# Minibinder edits against an Entotheonella pyridoxamine 5'-phosphate oxidase N-terminal domain-containing protein

Target sequence: MAGQTLANDAIQRFLSSKSVAVLATVQPSGAPLATPMWFVHDEQSLIMISEAHLQKVKNFRRDPRACVAVEGEVDGGIAGVIVQGQIRFLNTETERAPYIDALHAKYHGALASRWGGRAMPSDRVMFCLEANRVNAWGLD

Starting binder sequence: MKPVLFKSKMLNAYVVIYLDKNGKAEFSKFKKEGDYYIVKSPKGEKYKVKNFKEAYKKAKELIK

The predicted pose of the binder on its target:
């Protein structure tokens, strides 16, 4: 049980060095849709931003079940973390602000270039995947 | 408020971000130097700790 929380130090360390998470959402048919996402993480969730009109957003407005997979290498071996949970929107500027700061710090000028500035554009939504179940492999 | 952790390639260091009591973001950092980690507070105070686990723990303490 202890090694299956997002707060686990090895999992936190692994996620800290990764740029891309693959987010899976549930379509109306039940079929999965998986898309690559930039993210930041805290000890309970992964926080992401998307254009509001995209299919992934329509999917998790209807059915908030989602999963993130992050893969990579640890000491030359293949490693990964899977986080299953539910999506929650961050609907206020107060809730979004620290994560906007964190995203700019993590992705440097690339995010500002995409946004045309520091502020999150109005056609974006910020959301988090709140971790219900976490599995990892290949971590030391 | 929950700490956010990421490894900055630009700084060659782990960065811990947290909102302070006034809602302003505070940063602490840590990186491996030889067999130890050096943790740096927002004010620039430095601490030597033995491993990643202790470095991350210390970094969180320094911004709260």
């Amino acid at each position: 049980m202890a090694g299956q929380t997002l707060a686990n130090d090895a999992i936190q360390r692994f996620l800290s060095s990764k740029s891309v998470a693959v987010l899976a959402t549930v379509q109306p048919s039940g079929a999965p849709l998986a898309t690559p996402m930039w993210f930041v993480h805290d000890e309970q969730s992964l926080i992401m931003i998307s254009e509001a009109h995209l299919q992934k957003v329509k999917n998790f407005r209807r059915d908030p079940r989602a999963c993130v997979a992050v893969e990579g290498e640890v000491d030359g071996g293949i490693a990964g973390v899977i986080v299953q949970g539910q999506i929650r929107f961050l609907n206020t500027e107060t809730e979004r602000a620290p994560y906007i700061d964190a995203l700019h710090a993590k992705y440097h000028g690339a995010l500002a270039s995409r946004w045309g500035g520091r502020a999150m554009p109005s056609d974006r939504v910020m959301f988090c995947l709140e971790a219900n179940r976490v599995n990892a492999w290949g971590l030391d | 408020m929950k700490p956010v952790l990421f490894k900055s390639k630009m700084l060659n260091a782990y960065v811990v971000i947290y909102l302070d009591k006034n809602g302003k973001a505070e940063f602490s950092k840590f990186k491996k130097e030889g067999d130890y980690y050096i943790v740096k507070s927002p004010k620039g105070e430095k601490y030597k700790v033995k491993n990643f686990k202790e470095a991350y723990k210390k970094a969180k303490e320094l911004i709260k």

All structures and binding outcomes here are computed predictions, not measurements.

## The binder's helix and sheet

Engineered into the starting design, which is the first reference, Ala25 to His and Tyr56 to Asn loosen predicted binding. The binder's Tyr56 hydrogen-bonds to the target's Gln12 and Glu43, while Ala25 only grazes the target's Asp101. The much shorter Asn may not reach Tyr56's partners, but the mutant cannot be placed reliably, so its contacts are unknown.

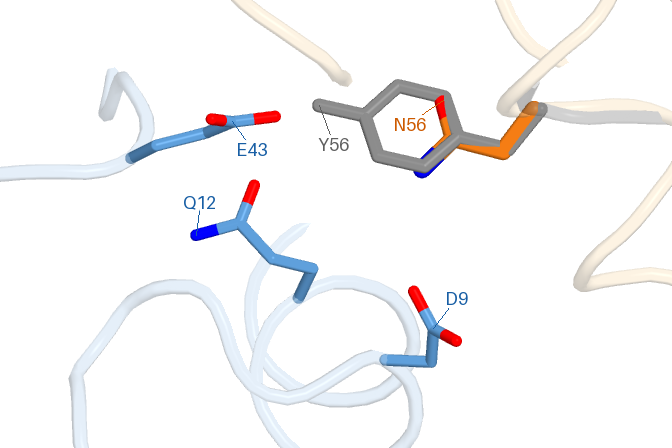
Tyr56 to Asn beside the target's Asp9, Gln12 and Glu43, with the old side chain gray, the new one orange and target residues blue. The close-ups each come from a single predicted structure, whose polar contacts are dashed; the text follows the consensus of the predictions, so the two can differ.

In the mutant with Tyr14 to His and Phe52 to Tyr, the modelled association is weaker than in the reference. Both original rings meet the target's Arg13, Tyr14 by a hydrogen bond and Phe52 by packing. Making one ring smaller and the other more polar may disturb that arrangement, though no dependable complex emerges to show it.

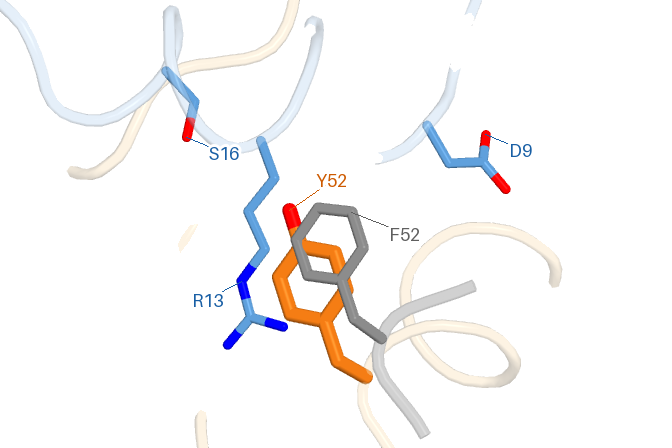
Phe52 to Tyr near the target's Asp9, Arg13 and Ser16.

With Phe6 to Asp and Phe52 to Asn, the binder is predicted to rank far below the reference. Phe6, on the first strand, rests against the target's Ala105 and Lys106, and Phe52 against its Arg13. The mutant's position is uncertain, but small polar groups probably cannot cover Ala and the hydrocarbon stems of Lys and Arg as these rings do.

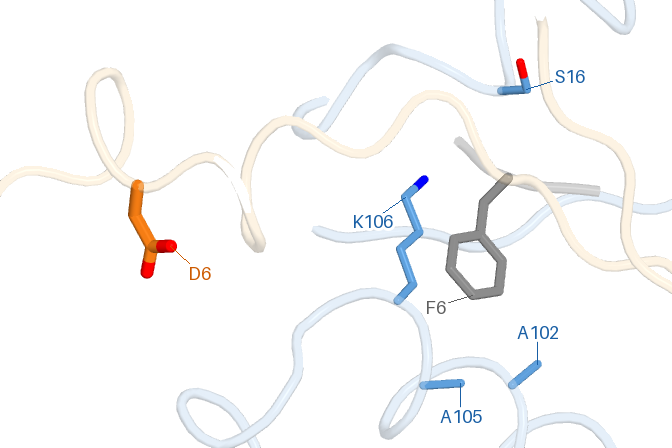
Phe6 to Asp, laid onto the earlier design's pose, with the target's Ser16, Ala102, Ala105 and Lys106.

Set against the reference, the mutant with Tyr14 to Leu and Ile17 to Tyr is about equal in predicted binding. Leu14 gives up the hydrogen bond to the target's Arg13 and only brushes Ser16, while Tyr17 keeps the target's Ala102 and adds Asp101. The binder's Met1 gains the target's Tyr99, and its Val4 loses Ala102. Gains and losses may cancel, and the reference stays.

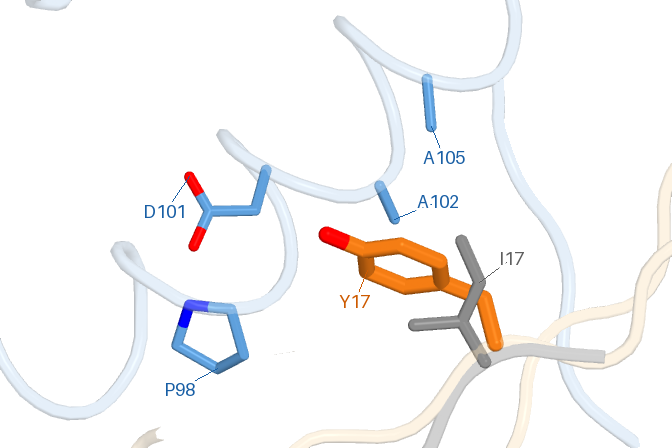
Ile17 to Tyr with the target's Pro98, Asp101, Ala102 and Ala105.

## The binder's N-terminal loop and first strand

Introduced together, Lys2 to Glu and Val4 to Ala greatly loosen predicted binding. The binder's Lys2 lies against the target's Asp42 and hydrogen-bonds to Gln44, and its Val4 sits among the target's Val40, His41, Tyr99 and Ala102. No trustworthy pose results. Plausibly, Glu is repelled by Asp42 and Ala leaves the pocket underfilled.

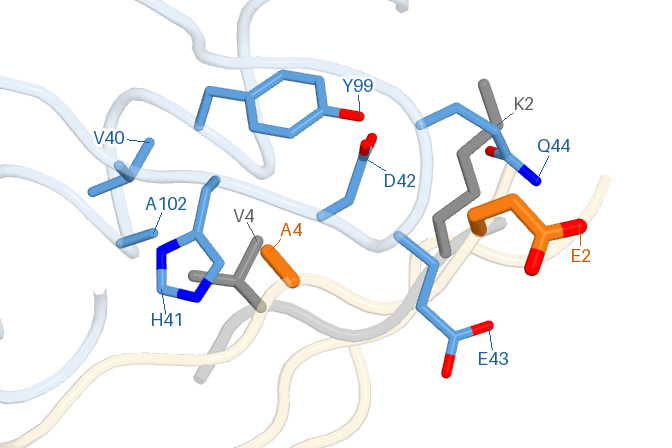
Val4 to Ala and Lys2 to Glu with the target's Val40 through Gln44, Tyr99 and Ala102.

In the mutant with Val4 to Phe and Leu5 to Asp, the computed association is far weaker than in the reference. Leu5 normally touches the target's Gln12 and Ser16, with its backbone hydrogen-bonded to His41. Phe may overfill the Val4 pocket, and Asp would put a charge where Leu was packed. Both are inferences, since the model finds no convincing fit.

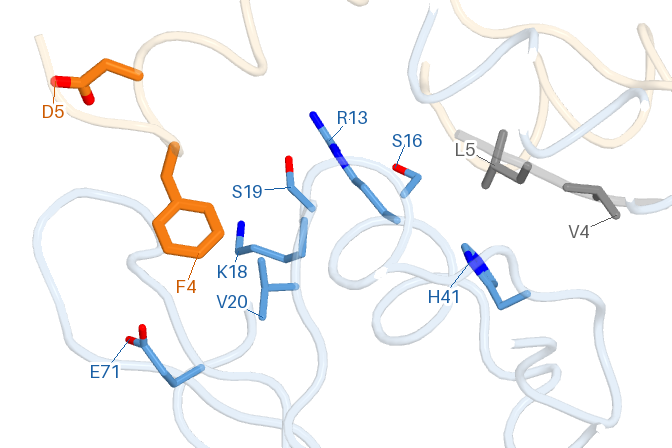
Val4 to Phe and Leu5 to Asp, laid onto the earlier design's pose, with target residues including Arg13, Ser16, Val20 and His41.

## Facing the target's helices

With Ile17 to Leu and Leu19 to His, both on the second strand, the binder likely ranks above the reference. His19 keeps Leu19's contact with the target's Pro98 and adds a hydrogen bond to Asp101. Leu17 trades firm contact with the target's Ala102 for light contact with Pro98, Ala102 and Ala105. A ring that both packs and donates a hydrogen bond seems suited to this patch, though neither edit is isolated. This mutant becomes the reference.

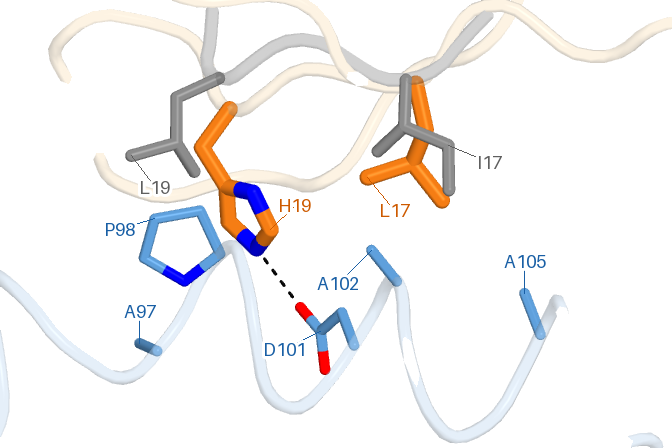
Leu19 to His and Ile17 to Leu with the target's Ala97, Pro98, Asp101, Ala102 and Ala105.

Compared with that reference, the mutant with Lys7 to Phe and Phe52 to Trp is superior in predicted binding. Position 7 keeps its backbone hydrogen bond with the target's Ser16 and its contact with Ser17. Trp52 spreads across the target's Asp9, Gln12 and Arg13, where Phe reached only Arg13, and the binder's Leu5 gains a backbone-to-backbone hydrogen bond with the target's His41. The broader ring may seat the binder more snugly. Both edits are carried forward.

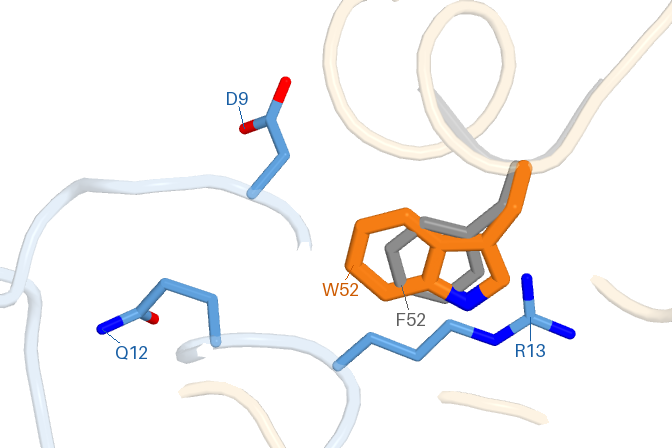
Phe52 to Trp with the target's Asp9, Gln12 and Arg13.

Built into the reference's helix, Tyr56 to Lys and Lys60 to Ile sharply loosen predicted binding. Lys56 forms salt bridges with the target's Asp9 and Glu43 but loses Tyr's packing and hydrogen bond at Gln12. Ile60 cannot keep Lys60's salt bridge and merely skims Glu43. The new charge pairs apparently do not repay these losses.

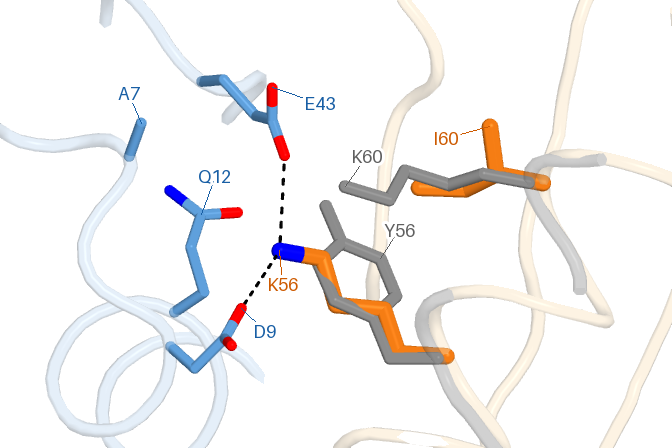
Tyr56 to Lys and Lys60 to Ile with the target's Ala7, Asp9, Gln12 and Glu43.

## The binder's loops and neighbouring contacts

In the mutant with Lys2 to Arg and Tyr18 to Ala, the predicted association is stronger than in the reference. Arg2 keeps the hydrogen bond to the target's Gln44 and adds a salt bridge with Asp42, a natural partner for its guanidinium group. Position 18 has no lasting target contact in either form, so any effect there is probably indirect. This mutant is the new reference.

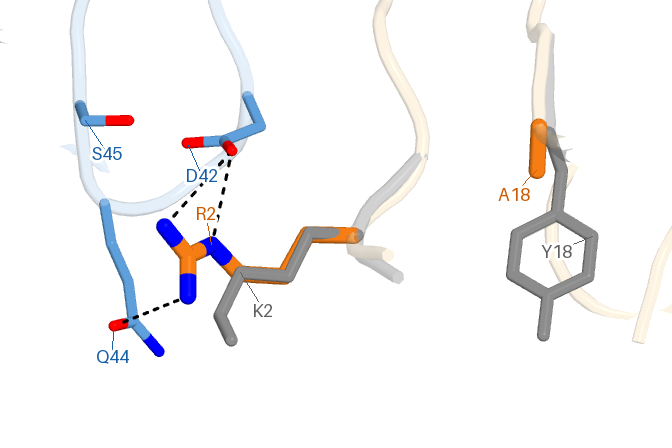
Lys2 to Arg and Tyr18 to Ala, with the target's Asp42, Gln44 and Ser45.

With Phe6 to Asp and Tyr14 to Gln, the binder is expected to rank far below the reference. The edits remove the rings lying against the target's Ala105 and Lys106 and against its Ser16, and the binding mode is left unresolved. Asp6 also appeared in an earlier large drop, which casts suspicion on it, though it is accompanied by another edit each time.

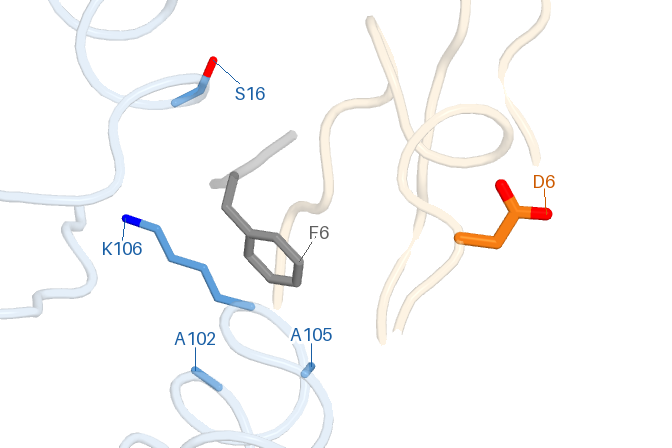
Phe6 to Asp, laid onto the earlier design's pose, near the target's Ser16, Ala102, Ala105 and Lys106.

Set beside the reference, the mutant with Arg2 to Gln and Tyr56 to His is inferior in computed binding. Gln2 still touches the target's Asp42 and Gln44, but without a salt bridge or hydrogen bond. His56 rests on the target's Gln12 yet hydrogen-bonds to neither it nor Glu43, and the binder's Val4 loses the target's His41. Proximity seems a poor substitute for these polar bonds.

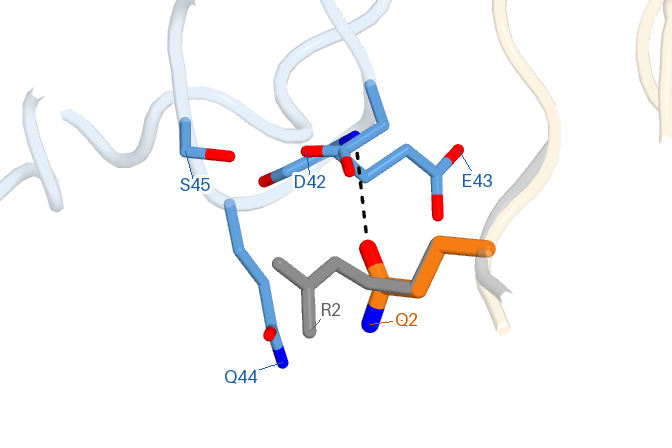
Arg2 to Gln with the target's Asp42, Glu43, Gln44 and Ser45.

Engineered into the reference, Met10 to Lys and Glu26 to Gln tighten predicted binding. Lys10, in a loop, lies against the target's His108 as Met did, and position 26, on the third strand, stays clear of the target. The contacts do not explain the gain, although the binder's more positive charge might suit this acid-rich site. Both edits join the reference.

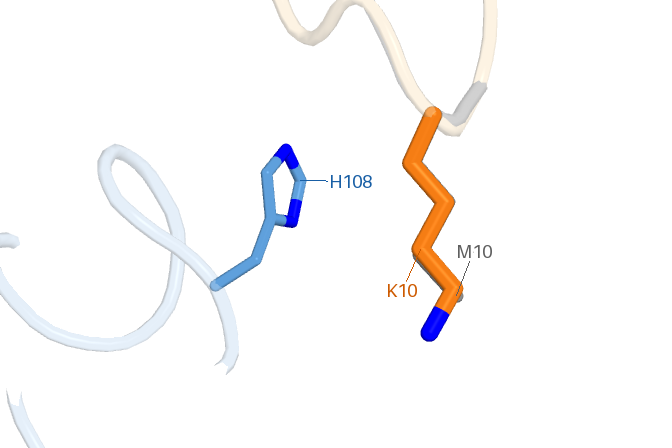
Met10 to Lys beside the target's His108.

## Across the binder's strands and helix

In the mutant with Leu5 to Lys and Tyr14 to Trp, the modelled association is far weaker than in the reference. Lys5 keeps the backbone bonds to the target's His41 and hydrogen-bonds to Gln12, but no longer touches Ser16, to which Trp14 now hydrogen-bonds. On the binder's helix, Tyr56 loses the target's Gln12, and Trp52 loses Asp9 as Lys53 gains it. The new bonds may come at the price of displacing established ones.

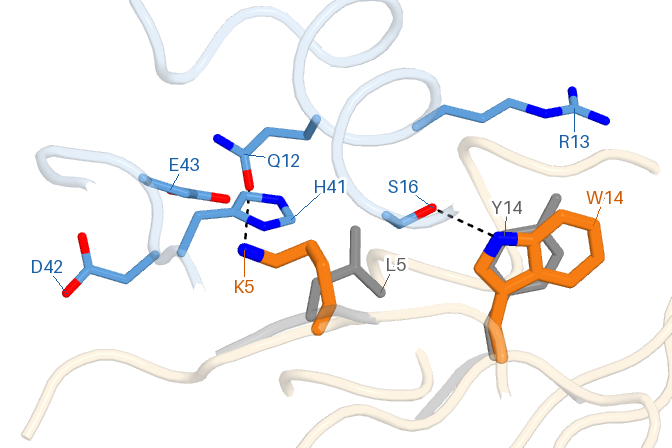
Leu5 to Lys and Tyr14 to Trp with the target's Gln12, Arg13, Ser16, His41, Asp42 and Glu43.

With Ala25 to Val and Phe27 to His, the binder likely ranks alongside the reference. Val25 makes firmer contact with the target's Asp101, while His27 loses Phe's faint touch on Ala105. These third-strand positions appear peripheral, and neither edit is kept.

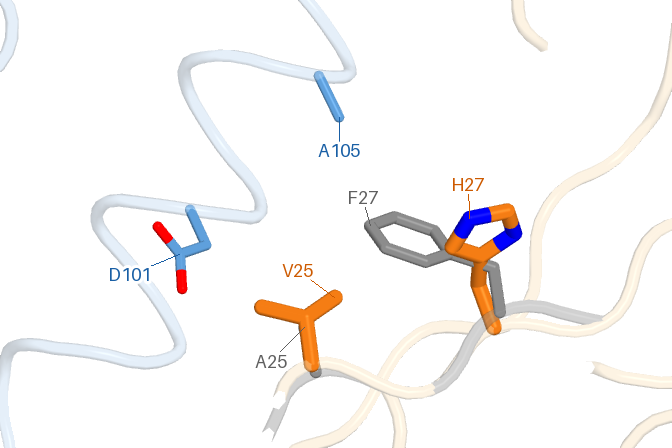
Ala25 to Val and Phe27 to His with the target's Asp101 and Ala105.

Weighed against the reference, the mutant with Arg2 to Lys and Phe7 to Tyr shows much the same predicted binding. Lys2 keeps the hydrogen bond to the target's Gln44 but loses Arg's salt bridge with Asp42 and hydrogen bond to Ser45. Tyr7 retains the backbone bond with the target's Ser16 and touches Ser17, which Phe7 no longer does. Either that compensates, or Arg's extra bonds matter little. The reference is unchanged.

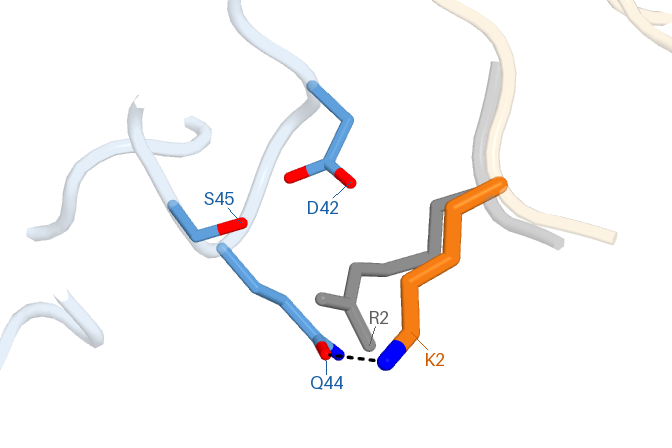
Arg2 to Lys with the target's Asp42, Gln44 and Ser45.

Added to the reference, Val4 to Ile and Phe27 to Lys roughly preserve predicted binding. Ile4 keeps the target's Tyr99 and Ala102 but exchanges Val40 and His41 for Pro98, while Lys27 grazes Ala105 as Phe did. The binder's Phe6 gains the target's Ala102 and Leu17 gains Asp101, but Met1 loses Pro98 and Tyr99, and Arg2 nears the target's like-charged Arg88. The interface seems to absorb the larger side chain by shifting, and the edits are not kept.

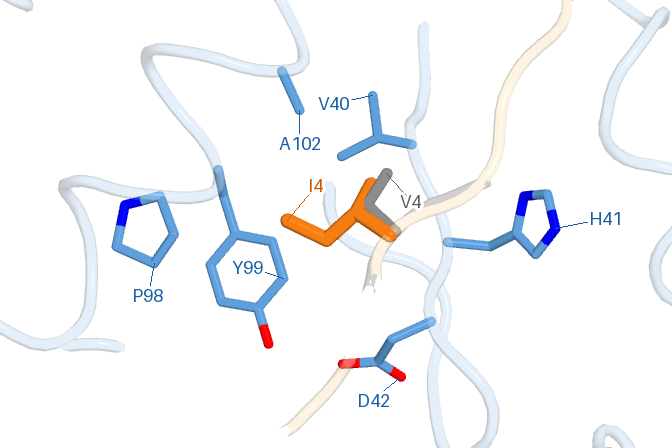
Val4 to Ile with the target's Val40, His41, Asp42, Pro98, Tyr99 and Ala102.

In the mutant with Phe6 to Tyr and Trp52 to Phe, the predicted association is weaker than in the reference. Tyr6 keeps the target's Ala105 and Lys106, but Phe52 holds only Arg13, losing Asp9 and Gln12. The binder's Tyr14 regains the target's Arg13, while Leu5 loses its backbone-to-backbone bond with His41. This reverses the changes seen when Trp52 arrived, pointing to that ring without excluding a cost from Tyr6.

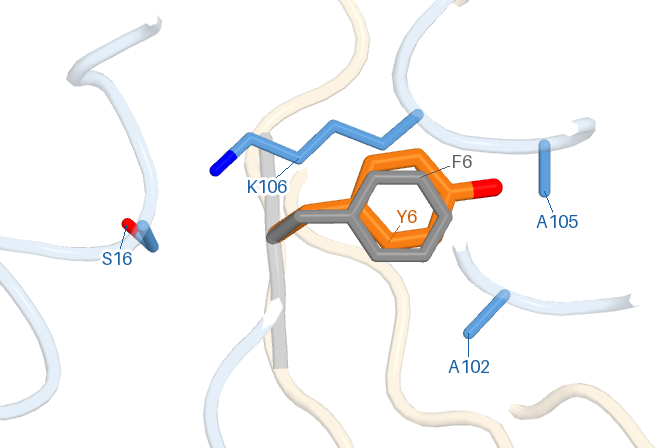
Phe6 to Tyr with the target's Ser16, Ala102, Ala105 and Lys106.

## The whole interface

The best design overall carries Lys2 to Arg, Lys7 to Phe, Met10 to Lys, Ile17 to Leu, Tyr18 to Ala, Leu19 to His, Glu26 to Gln and Phe52 to Trp. It is predicted to bind far better than the start, and its interface is modelled with confidence.

Final binder sequence: MRPVLFFSKKLNAYVVLAHDKNGKAQFSKFKKEGDYYIVKSPKGEKYKVKNWKEAYKKAKELIK

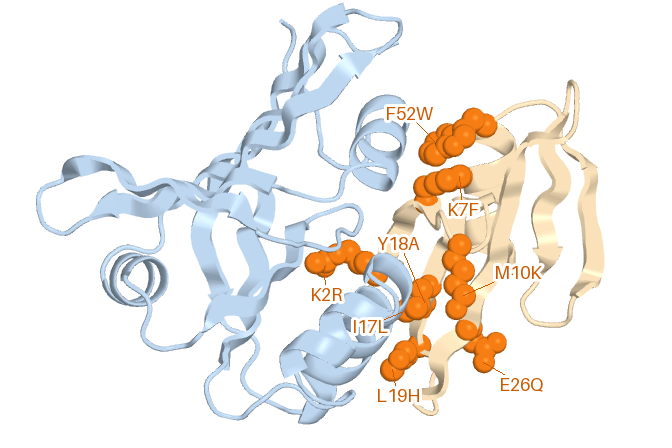
The final complex, with the target pale blue, the binder pale orange and side chains that differ from the start as orange spheres.

## What this target wants

Because the edits come in pairs, preferences at single positions remain inferences. The predictions favor a first strand whose backbone bonds to the target's His41 and Ser16 through binder positions 5 and 7. Along it, they favor Val or Ile at 4 against the target's Tyr99 and Ala102, Leu at 5 against Gln12 and Ser16, and Phe at 6 against Ala105 and Lys106.

On the binder's helix, they favor Trp52 across the target's Asp9, Gln12 and Arg13, Tyr56 bonded to Gln12 and Glu43, and Lys60 paired with Glu43. Elsewhere they favor Arg or Lys at binder position 2 beside the target's Asp42 and Gln44, and His19 donating a hydrogen bond to Asp101. Binder positions 7, 17 and 27 look more permissive.

The predictions weigh against charged side chains at binder positions 5 and 6, Ala or Phe at 4, Glu or Gln at 2, smaller side chains than Trp at 52, and replacing Tyr56. They also suggest avoiding new salt bridges or hydrogen bonds that cost the binder's aromatic rings their hold around the target's Gln12.